Refining a helical minibinder against a DUF2187 domain-containing protein

The target is a DUF2187 domain-containing protein from Lactobacillales, and the sequence used here may be just one domain of it.

Target sequence: MVRVFDYEKWQFKKIRVFLNDGTSTVGELLSIDDVADNDVDDALVLDVDGNPNIGRPIYQKDIKSIELAD

Starting binder, 80 residues: NNEDEALIFFFQKQFKKEAVALMGNAKTIEEFEAILDSLFVKYMSLFANATGGDESLSDAFEELLEFAREKLLRQFKRAQ

The two are predicted to dock like this:
Amino acid sequence: MVRVFDYEKWQFKKIRVFLNDGTSTVGELLSIDDVADNDVDDALVLDVDGNPNIGRPIYQKDIKSIELAD
Amino acid sequence: NNEDEALIFFFQKQFKKEAVALMGNAKTIEEFEAILDSLFVKYMSLFANATGGDESLSDAFEELLEFAREKLLRQFKRAQ
């Protein structure tokens, strides 16, 4: 299981996140949320919709791996 | 309005980007707090310039910067 806070230096870079269910998501990493922010889990917040004020959380428990994307 | 929201978004994102770029220069939370305090003052001034000193917009921006500051401090602690 990945630790999302290890990826702090990848903020504002485009990343690809592979999920445990076999799917993947690509977007700009906007922030890293602590579980206190959402009551679910520590999370990566990605811009997948083109609106950086509304990010999609991807919860740490669901992440298989992360890589930089271009 | 839409233009005001765009300015808030732009400056908030620039604040966060600069803070993240400088995060590696801090060895302690106190050093990072000093960096964030300097950036906070900088971006409040830049925003005021861009908006003609509008008090309502500055208050809204300040709240968003305080929120961003708190999240960046927590992120710094968790990354240690």

The site is an acidic surface of strands, loops and helical segments, interrupted by aromatic side chains. From the binder's helix 1, Phe9 rests on target Pro52 and Asn53, while Lys13, Lys17 and Val20 gather around target Phe12. Binder Lys13 also pairs with target Glu28. From helix 3, Lys71 and Arg74 form salt bridges with target Asp33 and Asp37 respectively. Binder Gln75 lies against target Glu8 and hydrogen-bonds to Gln11, and binder Arg78 leans on target Phe5.

All structures and binding changes described here are computed predictions, not laboratory measurements. Each round adds mutations to the baseline, meaning the best design so far, and is compared with it.

1. The mutations are Q12T in helix 1 and E66M in helix 3, and the predicted effect is a tighter hold on the target. Neither position makes a stable contact before or after. Elsewhere, binder Gln75 trades its packing on target Glu8 for a hydrogen bond to the backbone of target Ile32, and binder Phe9 leaves target Pro52. These rearrangements do not clearly explain the gain. Both mutations enter the baseline.

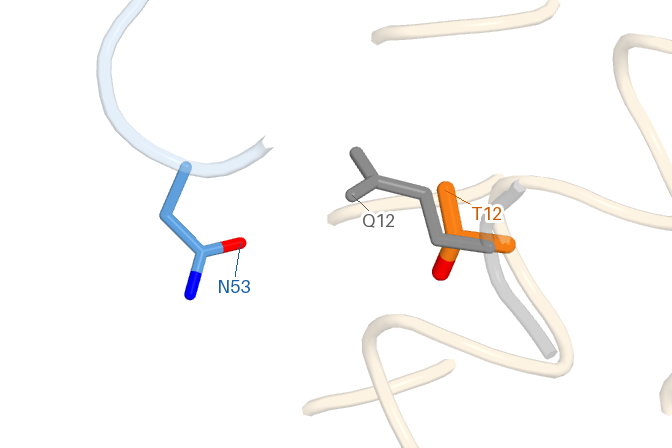
Q12T beside target Asn53, with the old side chain in gray, the new one in orange and the target in blue. Throughout, dashed lines are the polar contacts of just the one model drawn; some don't hold up in repeat predictions, and the text doesn't count them.

2. Computed against the baseline, F9H in helix 1 with E70H in helix 3 comes out negative for binding. His9 lies against target Asn53 as the phenylalanine did, and position 70 stays out of steady contact. The losses are remote: binder Met23 and Ala79 come off target Glu8, and binder Gln75 loses its bond to the target Ile32 backbone. The cost may therefore be indirect, and the pair is not kept.

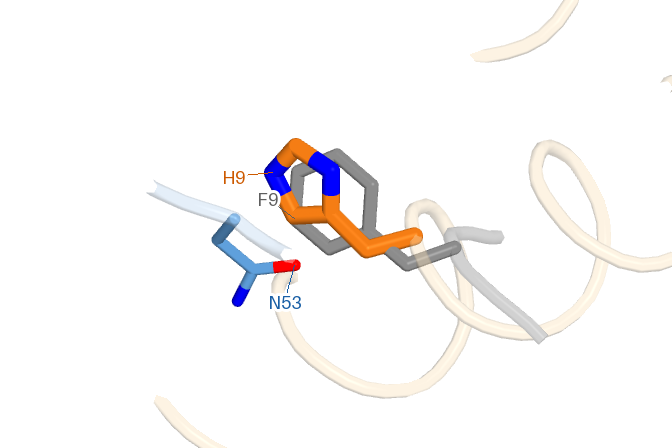
F9H, shown with target Asn53.

3. K16L in helix 1 with R74K in helix 3 is predicted to enhance affinity over the baseline. Lys16 touched only target Phe12, whereas Leu16 also reaches Leu30, and a leucine is a natural partner for that hydrophobic pair. The binder shifts, bringing its Phe9 onto target Leu30, Asp47 and Ile54, while giving up some packing elsewhere on target Phe5, Glu8 and Phe12. Lys74 keeps the arginine's salt bridge to target Asp37 and turns a packing contact with Asp34 into a charge pair. Either mutation could be responsible, and both are carried forward.

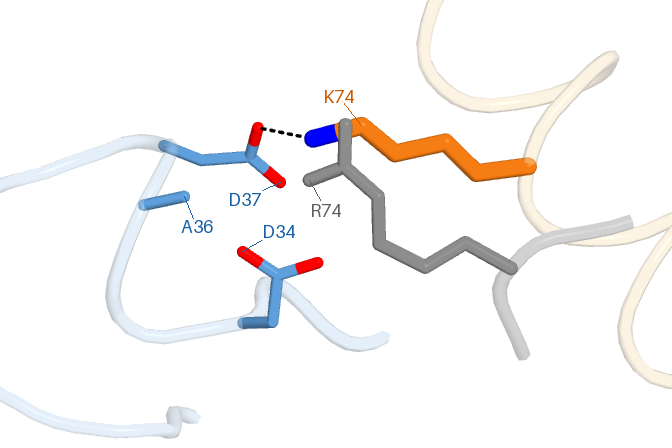
R74K, shown with target Asp34, Ala36 and Asp37.

4. The E5R, F9V and R78A variant performs far worse than the baseline in the prediction. It cannot be placed reliably on the target, so only the old contacts can guide us. In helix 1, Glu5 touched target Asn53, and Phe9 spread across target Leu30, Asp47 and the Pro52 to Ile54 loop. In helix 3, Arg78 lay on target Phe5 and paired with Glu8. Valine and alanine are much smaller than the residues they replace, so both helices probably lose support at once. The baseline stands.

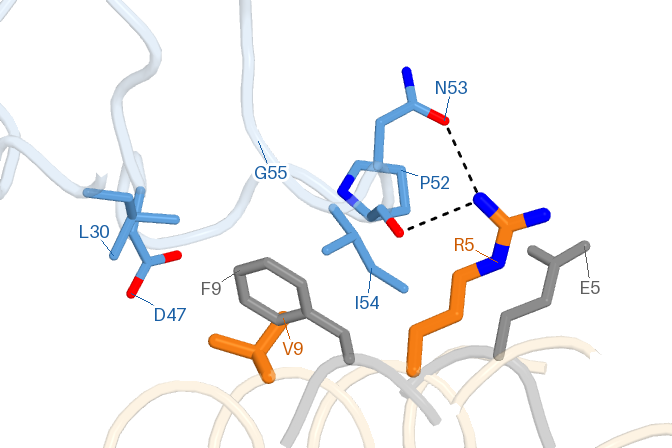
F9V and E5R, shown with target Leu30, Asp47, Pro52, Asn53 and Ile54.

5. Predicted binding strength for the A6E, K17D and Q75E variant is far lower than for the baseline, and no dependable binding mode emerges. Binder Ala6 only grazed target Asn53, but Lys17 engaged target Phe12 and Glu28, and Gln75 engaged target Glu8 and Gln11. Every mutation adds a carboxylate, and those at 17 and 75 would face target glutamates. Repulsion is the likely reason, and the variant is dropped.

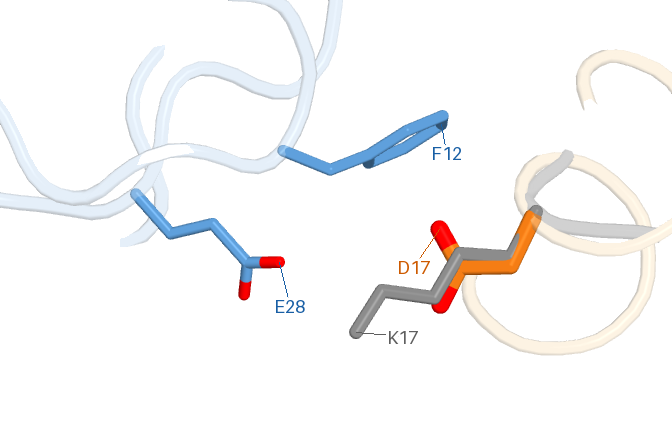
K17D laid onto the earlier design's pose, with target Phe12 and Glu28.

6. With L16K and Q75M, the modelled association deteriorates sharply. Met75 packs broadly on target Phe5, Glu8, Gln11 and Ile32, but loses the glutamine's hydrogen bond. Lys16 keeps target Phe12 and lets go of Leu30, and the binder shifts so that its Phe9 leaves target Leu30, Asp47 and Ile54. This undoes much of round 3 even with Lys74 still present, suggesting that Leu16 helps seat helix 1, though Q75M may share the blame. Neither is kept.

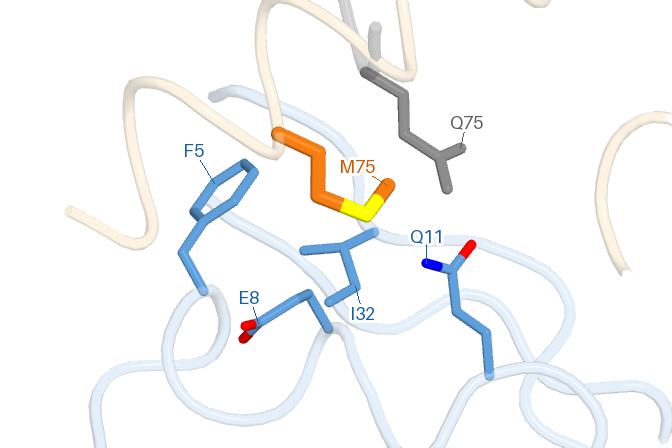
Q75M, shown with target Phe5, Glu8, Gln11 and Ile32.

7. The mutations are K17E and V20M, both in helix 1, and the predicted hold is far looser. The complex is too uncertain to show new contacts. Glu17 would put a negative charge where lysine paired with target Glu28, echoing the aspartate in round 5. Methionine may also be too long for the spot where Val20 sat against target Gln11 and Phe12. The baseline is unchanged.

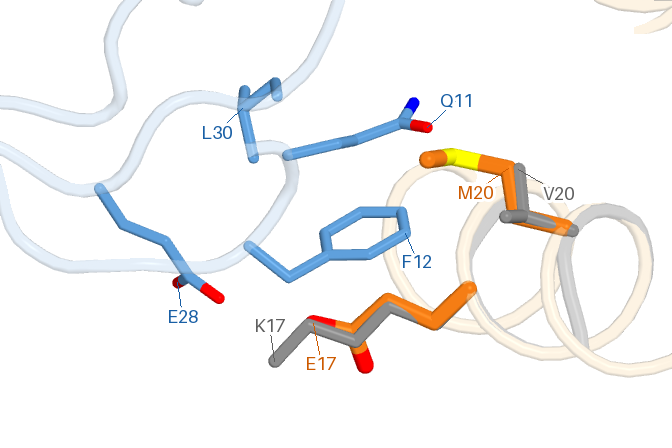
V20M and K17E laid onto the earlier design's pose, with target Gln11, Phe12, Glu28 and Leu30.

8. Computed against the baseline, F9H, F15Y and E70H together are positive for binding. His9 gives up target Leu30 and Asn53 but keeps Pro52 and Ile54, and its polar ring hydrogen-bonds to Asp47. His70 hydrogen-bonds to target Asp37, which the glutamate did not engage. Binder Thr12 and Lys71 gain packing on target Ile54 and Asp33 respectively, while position 15 in helix 1 remains out of contact. The same histidines fared worse in round 2, so their value seems to depend on context, whether the mutations and shift of round 3 or an indirect effect of Tyr15. All three join the baseline.

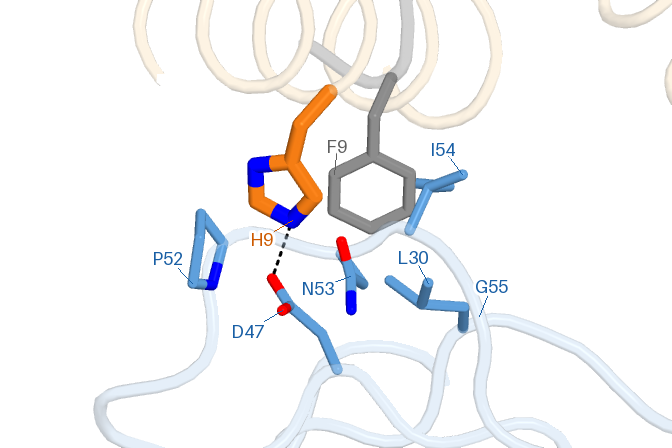
F9H, shown with target Leu30, Asp47, Pro52, Asn53 and Ile54.

9. K71R, K74L and R78K, all in helix 3, are predicted to reduce affinity greatly. Arg71 still pairs with target Asp33 and reaches Val45, but loses the hydrogen bond to Ser31. Leu74 touches target Asp37 but cannot replace the salt bridges to Asp34 and Asp37. Lys78 stays on target Phe5 and switches its charge partner from Glu8 to Asp34. The added packing apparently does not repay the disrupted polar network, and the set is discarded.

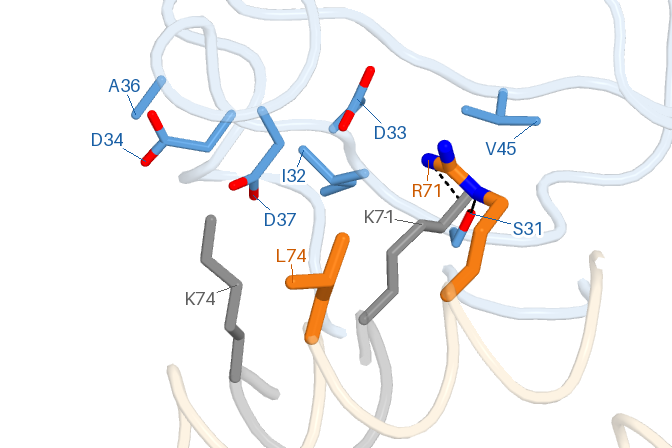
K71R and K74L, shown with target Ser31, Asp33, Asp34, Asp37 and Val45.

10. The I29V and F61L variant performs about on par with the baseline in the prediction. These positions, in helices 2 and 3 respectively, have no lasting target contact in either form, and both swaps stay hydrophobic. Binder His9 picks up a hydrogen bond to the backbone of target Ile54 without evident benefit. The baseline stays as it is.

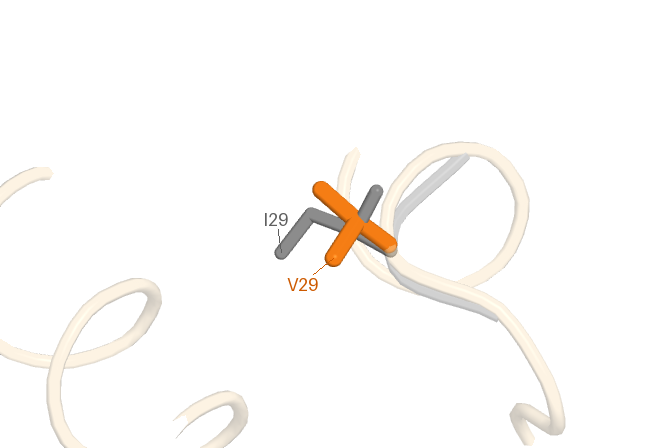
I29V, with no target residue close enough to be drawn.

11. Computed binding strength for the H9F, K71P and R78Q variant is far lower than for the baseline. Phe9 retains target Pro52 and Ile54 but cannot hydrogen-bond to Asp47. Pro71 loses the lysine's grip on target Ser31 and Asp33, and may also distort helix 3. Gln78 merely brushes target Phe5, Glu8 and Asp34, with no salt bridge, and binder Leu16 slips off target Leu30. Each mutation removes something, so none can be singled out, and none is kept.

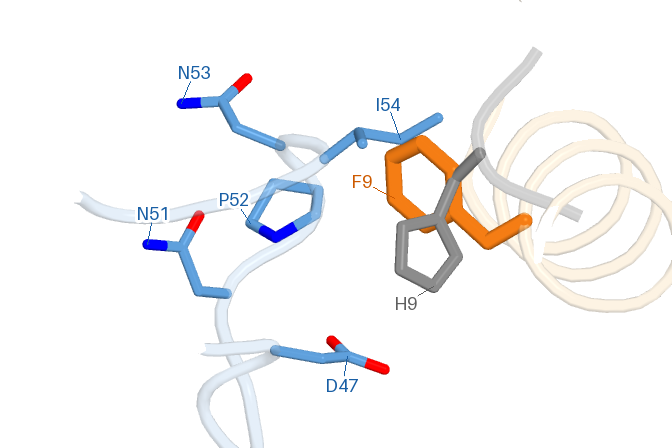
H9F, shown with target Asp47, Asn51, Pro52, Asn53 and Ile54.

12. With E5A and L36A, the modelled association deteriorates. In this baseline Glu5 only skims target Pro52 and Asn53, and Ala5 skims Pro52 alone. Binder position 36, in helix 2, has no stable target contact either way. The contacts explain little, though trimming the leucine might loosen the binder's own core. The pair is set aside.

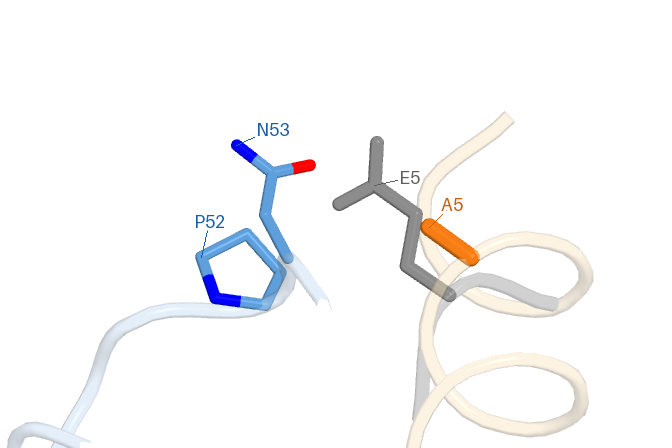
E5A, shown with target Pro52 and Asn53.

13. The mutations are E5N and K74R, and the predicted hold is looser. Asn5 grazes target Pro52 and Asn53 as the glutamate did. Arg74 preserves the salt bridges to target Asp34 and Asp37 and even adds packing on Asp34, so the contacts do not account for the loss. A preference for lysine at 74 would fit round 3, but a cost of losing binder Glu5 would equally fit round 12. The baseline keeps both of its residues.

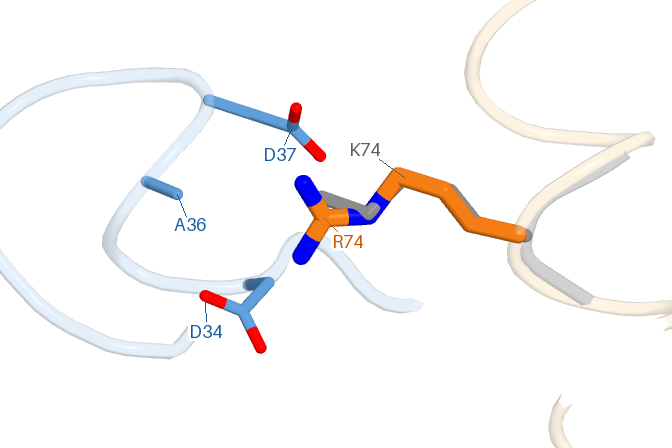
K74R, shown with target Asp34, Ala36 and Asp37.

14. Computed against the baseline, K13N in helix 1 with K71E in helix 3 is strongly negative for binding, leaving no trustworthy placement. Lys13 had bridged target Glu28 and Asp47 while lying across Leu30, a job for which asparagine lacks both length and charge. Lys71 had held target Ser31 and Asp33, and a glutamate would probably be repelled by that aspartate. Neither mutation is carried forward.

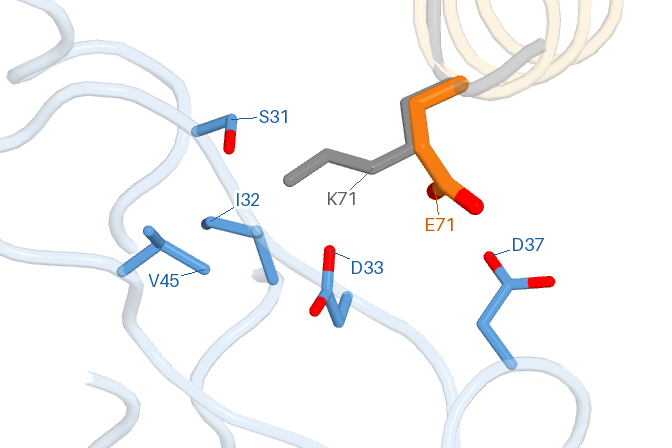
K71E laid onto the earlier design's pose, with target Ser31, Ile32, Asp33, Asp37 and Val45.

15. T12S with R78H is predicted to reduce affinity relative to the baseline. Ser12 still touches target Ile54, despite lacking threonine's methyl group. The visible change is at His78, which loses the arginine's packing on target Phe5 and only just reaches Glu8. A shorter, mostly neutral side chain seems a poor substitute there, although the serine may contribute too. The baseline stands.

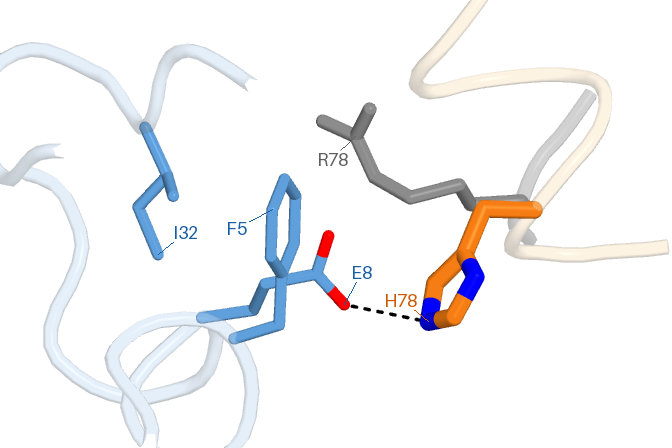
R78H, shown with target Phe5, Glu8 and Ile32.

16. The L16W and R78S variant performs far worse than the baseline in the prediction. Trp16 covers target Phe12 and Leu30 as leucine did, while binder His9 gains a bond to the target Pro52 backbone and binder Phe67 meets target Ile54 and Gly55. Further along helix 3, however, Ser78 detaches, His70 loses target Asp37, Lys71 loses target Ser31, and Lys74 loses its bridge to target Asp34. The bulky ring, the missing arginine or both may unseat that helix. The variant is dropped.

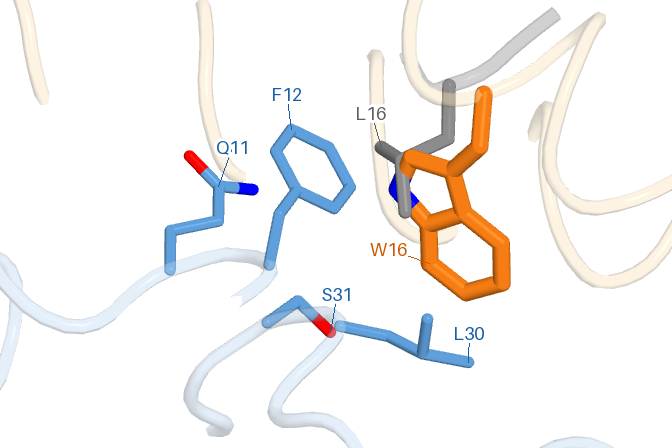
L16W, shown with target Gln11, Phe12, Leu30 and Ser31.

17. Predicted binding strength for the T12S and Q75H variant is lower than for the baseline. His75 stays against target Glu8 but loses the hydrogen bond to Gln11, perhaps because a ring cannot adjust as glutamine's flexible side chain can. This time Ser12 comes off target Ile54, and binder Lys71 also loses its packing on target Asp33. Serine at 12 is not tested alone, so its share is uncertain, and neither mutation is kept.

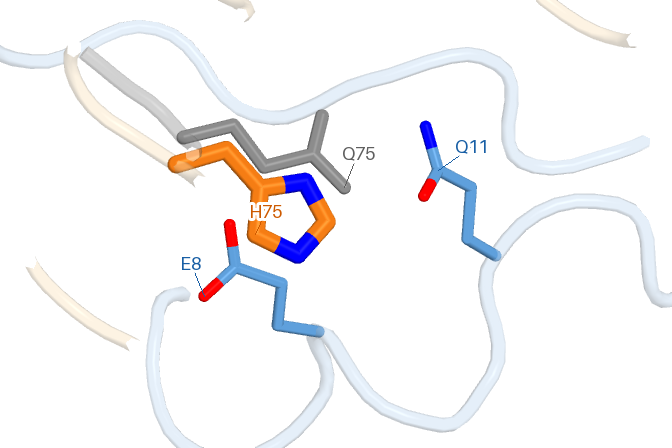
Q75H, shown with target Glu8 and Gln11.

The best design overall is the one from round 8, carrying F9H, Q12T, F15Y, K16L, E66M, E70H and R74K. It is predicted to bind far better than the starting design, and its interface is modelled with confidence.

Final binder: NNEDEALIHFFTKQYLKEAVALMGNAKTIEEFEAILDSLFVKYMSLFANATGGDESLSDAFEELLMFARHKLLKQFKRAQ

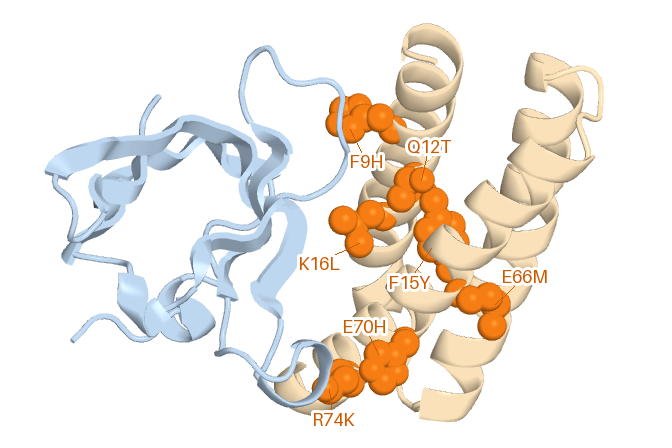
The whole final complex, with the target in pale blue, the binder in pale orange and the side chains that differ from the start as orange spheres.

The predictions favor a binder that covers this target's hydrophobic patch and meets the surrounding carboxylates with positive charges and hydrogen bonds. On helix 1, that means moderately sized hydrophobic side chains, with Leu16 on target Phe12 and Leu30 and Val20 on target Gln11 and Phe12. Lysines at 13 and 17 supply both packing and charge, pairing with target Glu28 and, from 13, with Asp47. In this setting, position 9 suits a ring that can rest on target Pro52 and Ile54 while hydrogen-bonding to Asp47, with binder Thr12 packing alongside.

On helix 3, the favored face is polar and basic: His70 for target Asp37, Lys71 for target Ser31 and Asp33, Lys74 for target Asp34 and Asp37, Gln75 for target Gln11, and Arg78 for target Phe5 and Glu8. Every variant that replaces Arg78 is predicted to bind less well.

The predictions argue against acidic residues at binder positions 17, 71 and 75, loss of charge at 13 or 74, proline within helix 3, lysine or tryptophan at 16, and trading a hydrogen bond or salt bridge for extra packing. Because the mutations always come in groups, these preferences are inferences, best applied to the two helices together.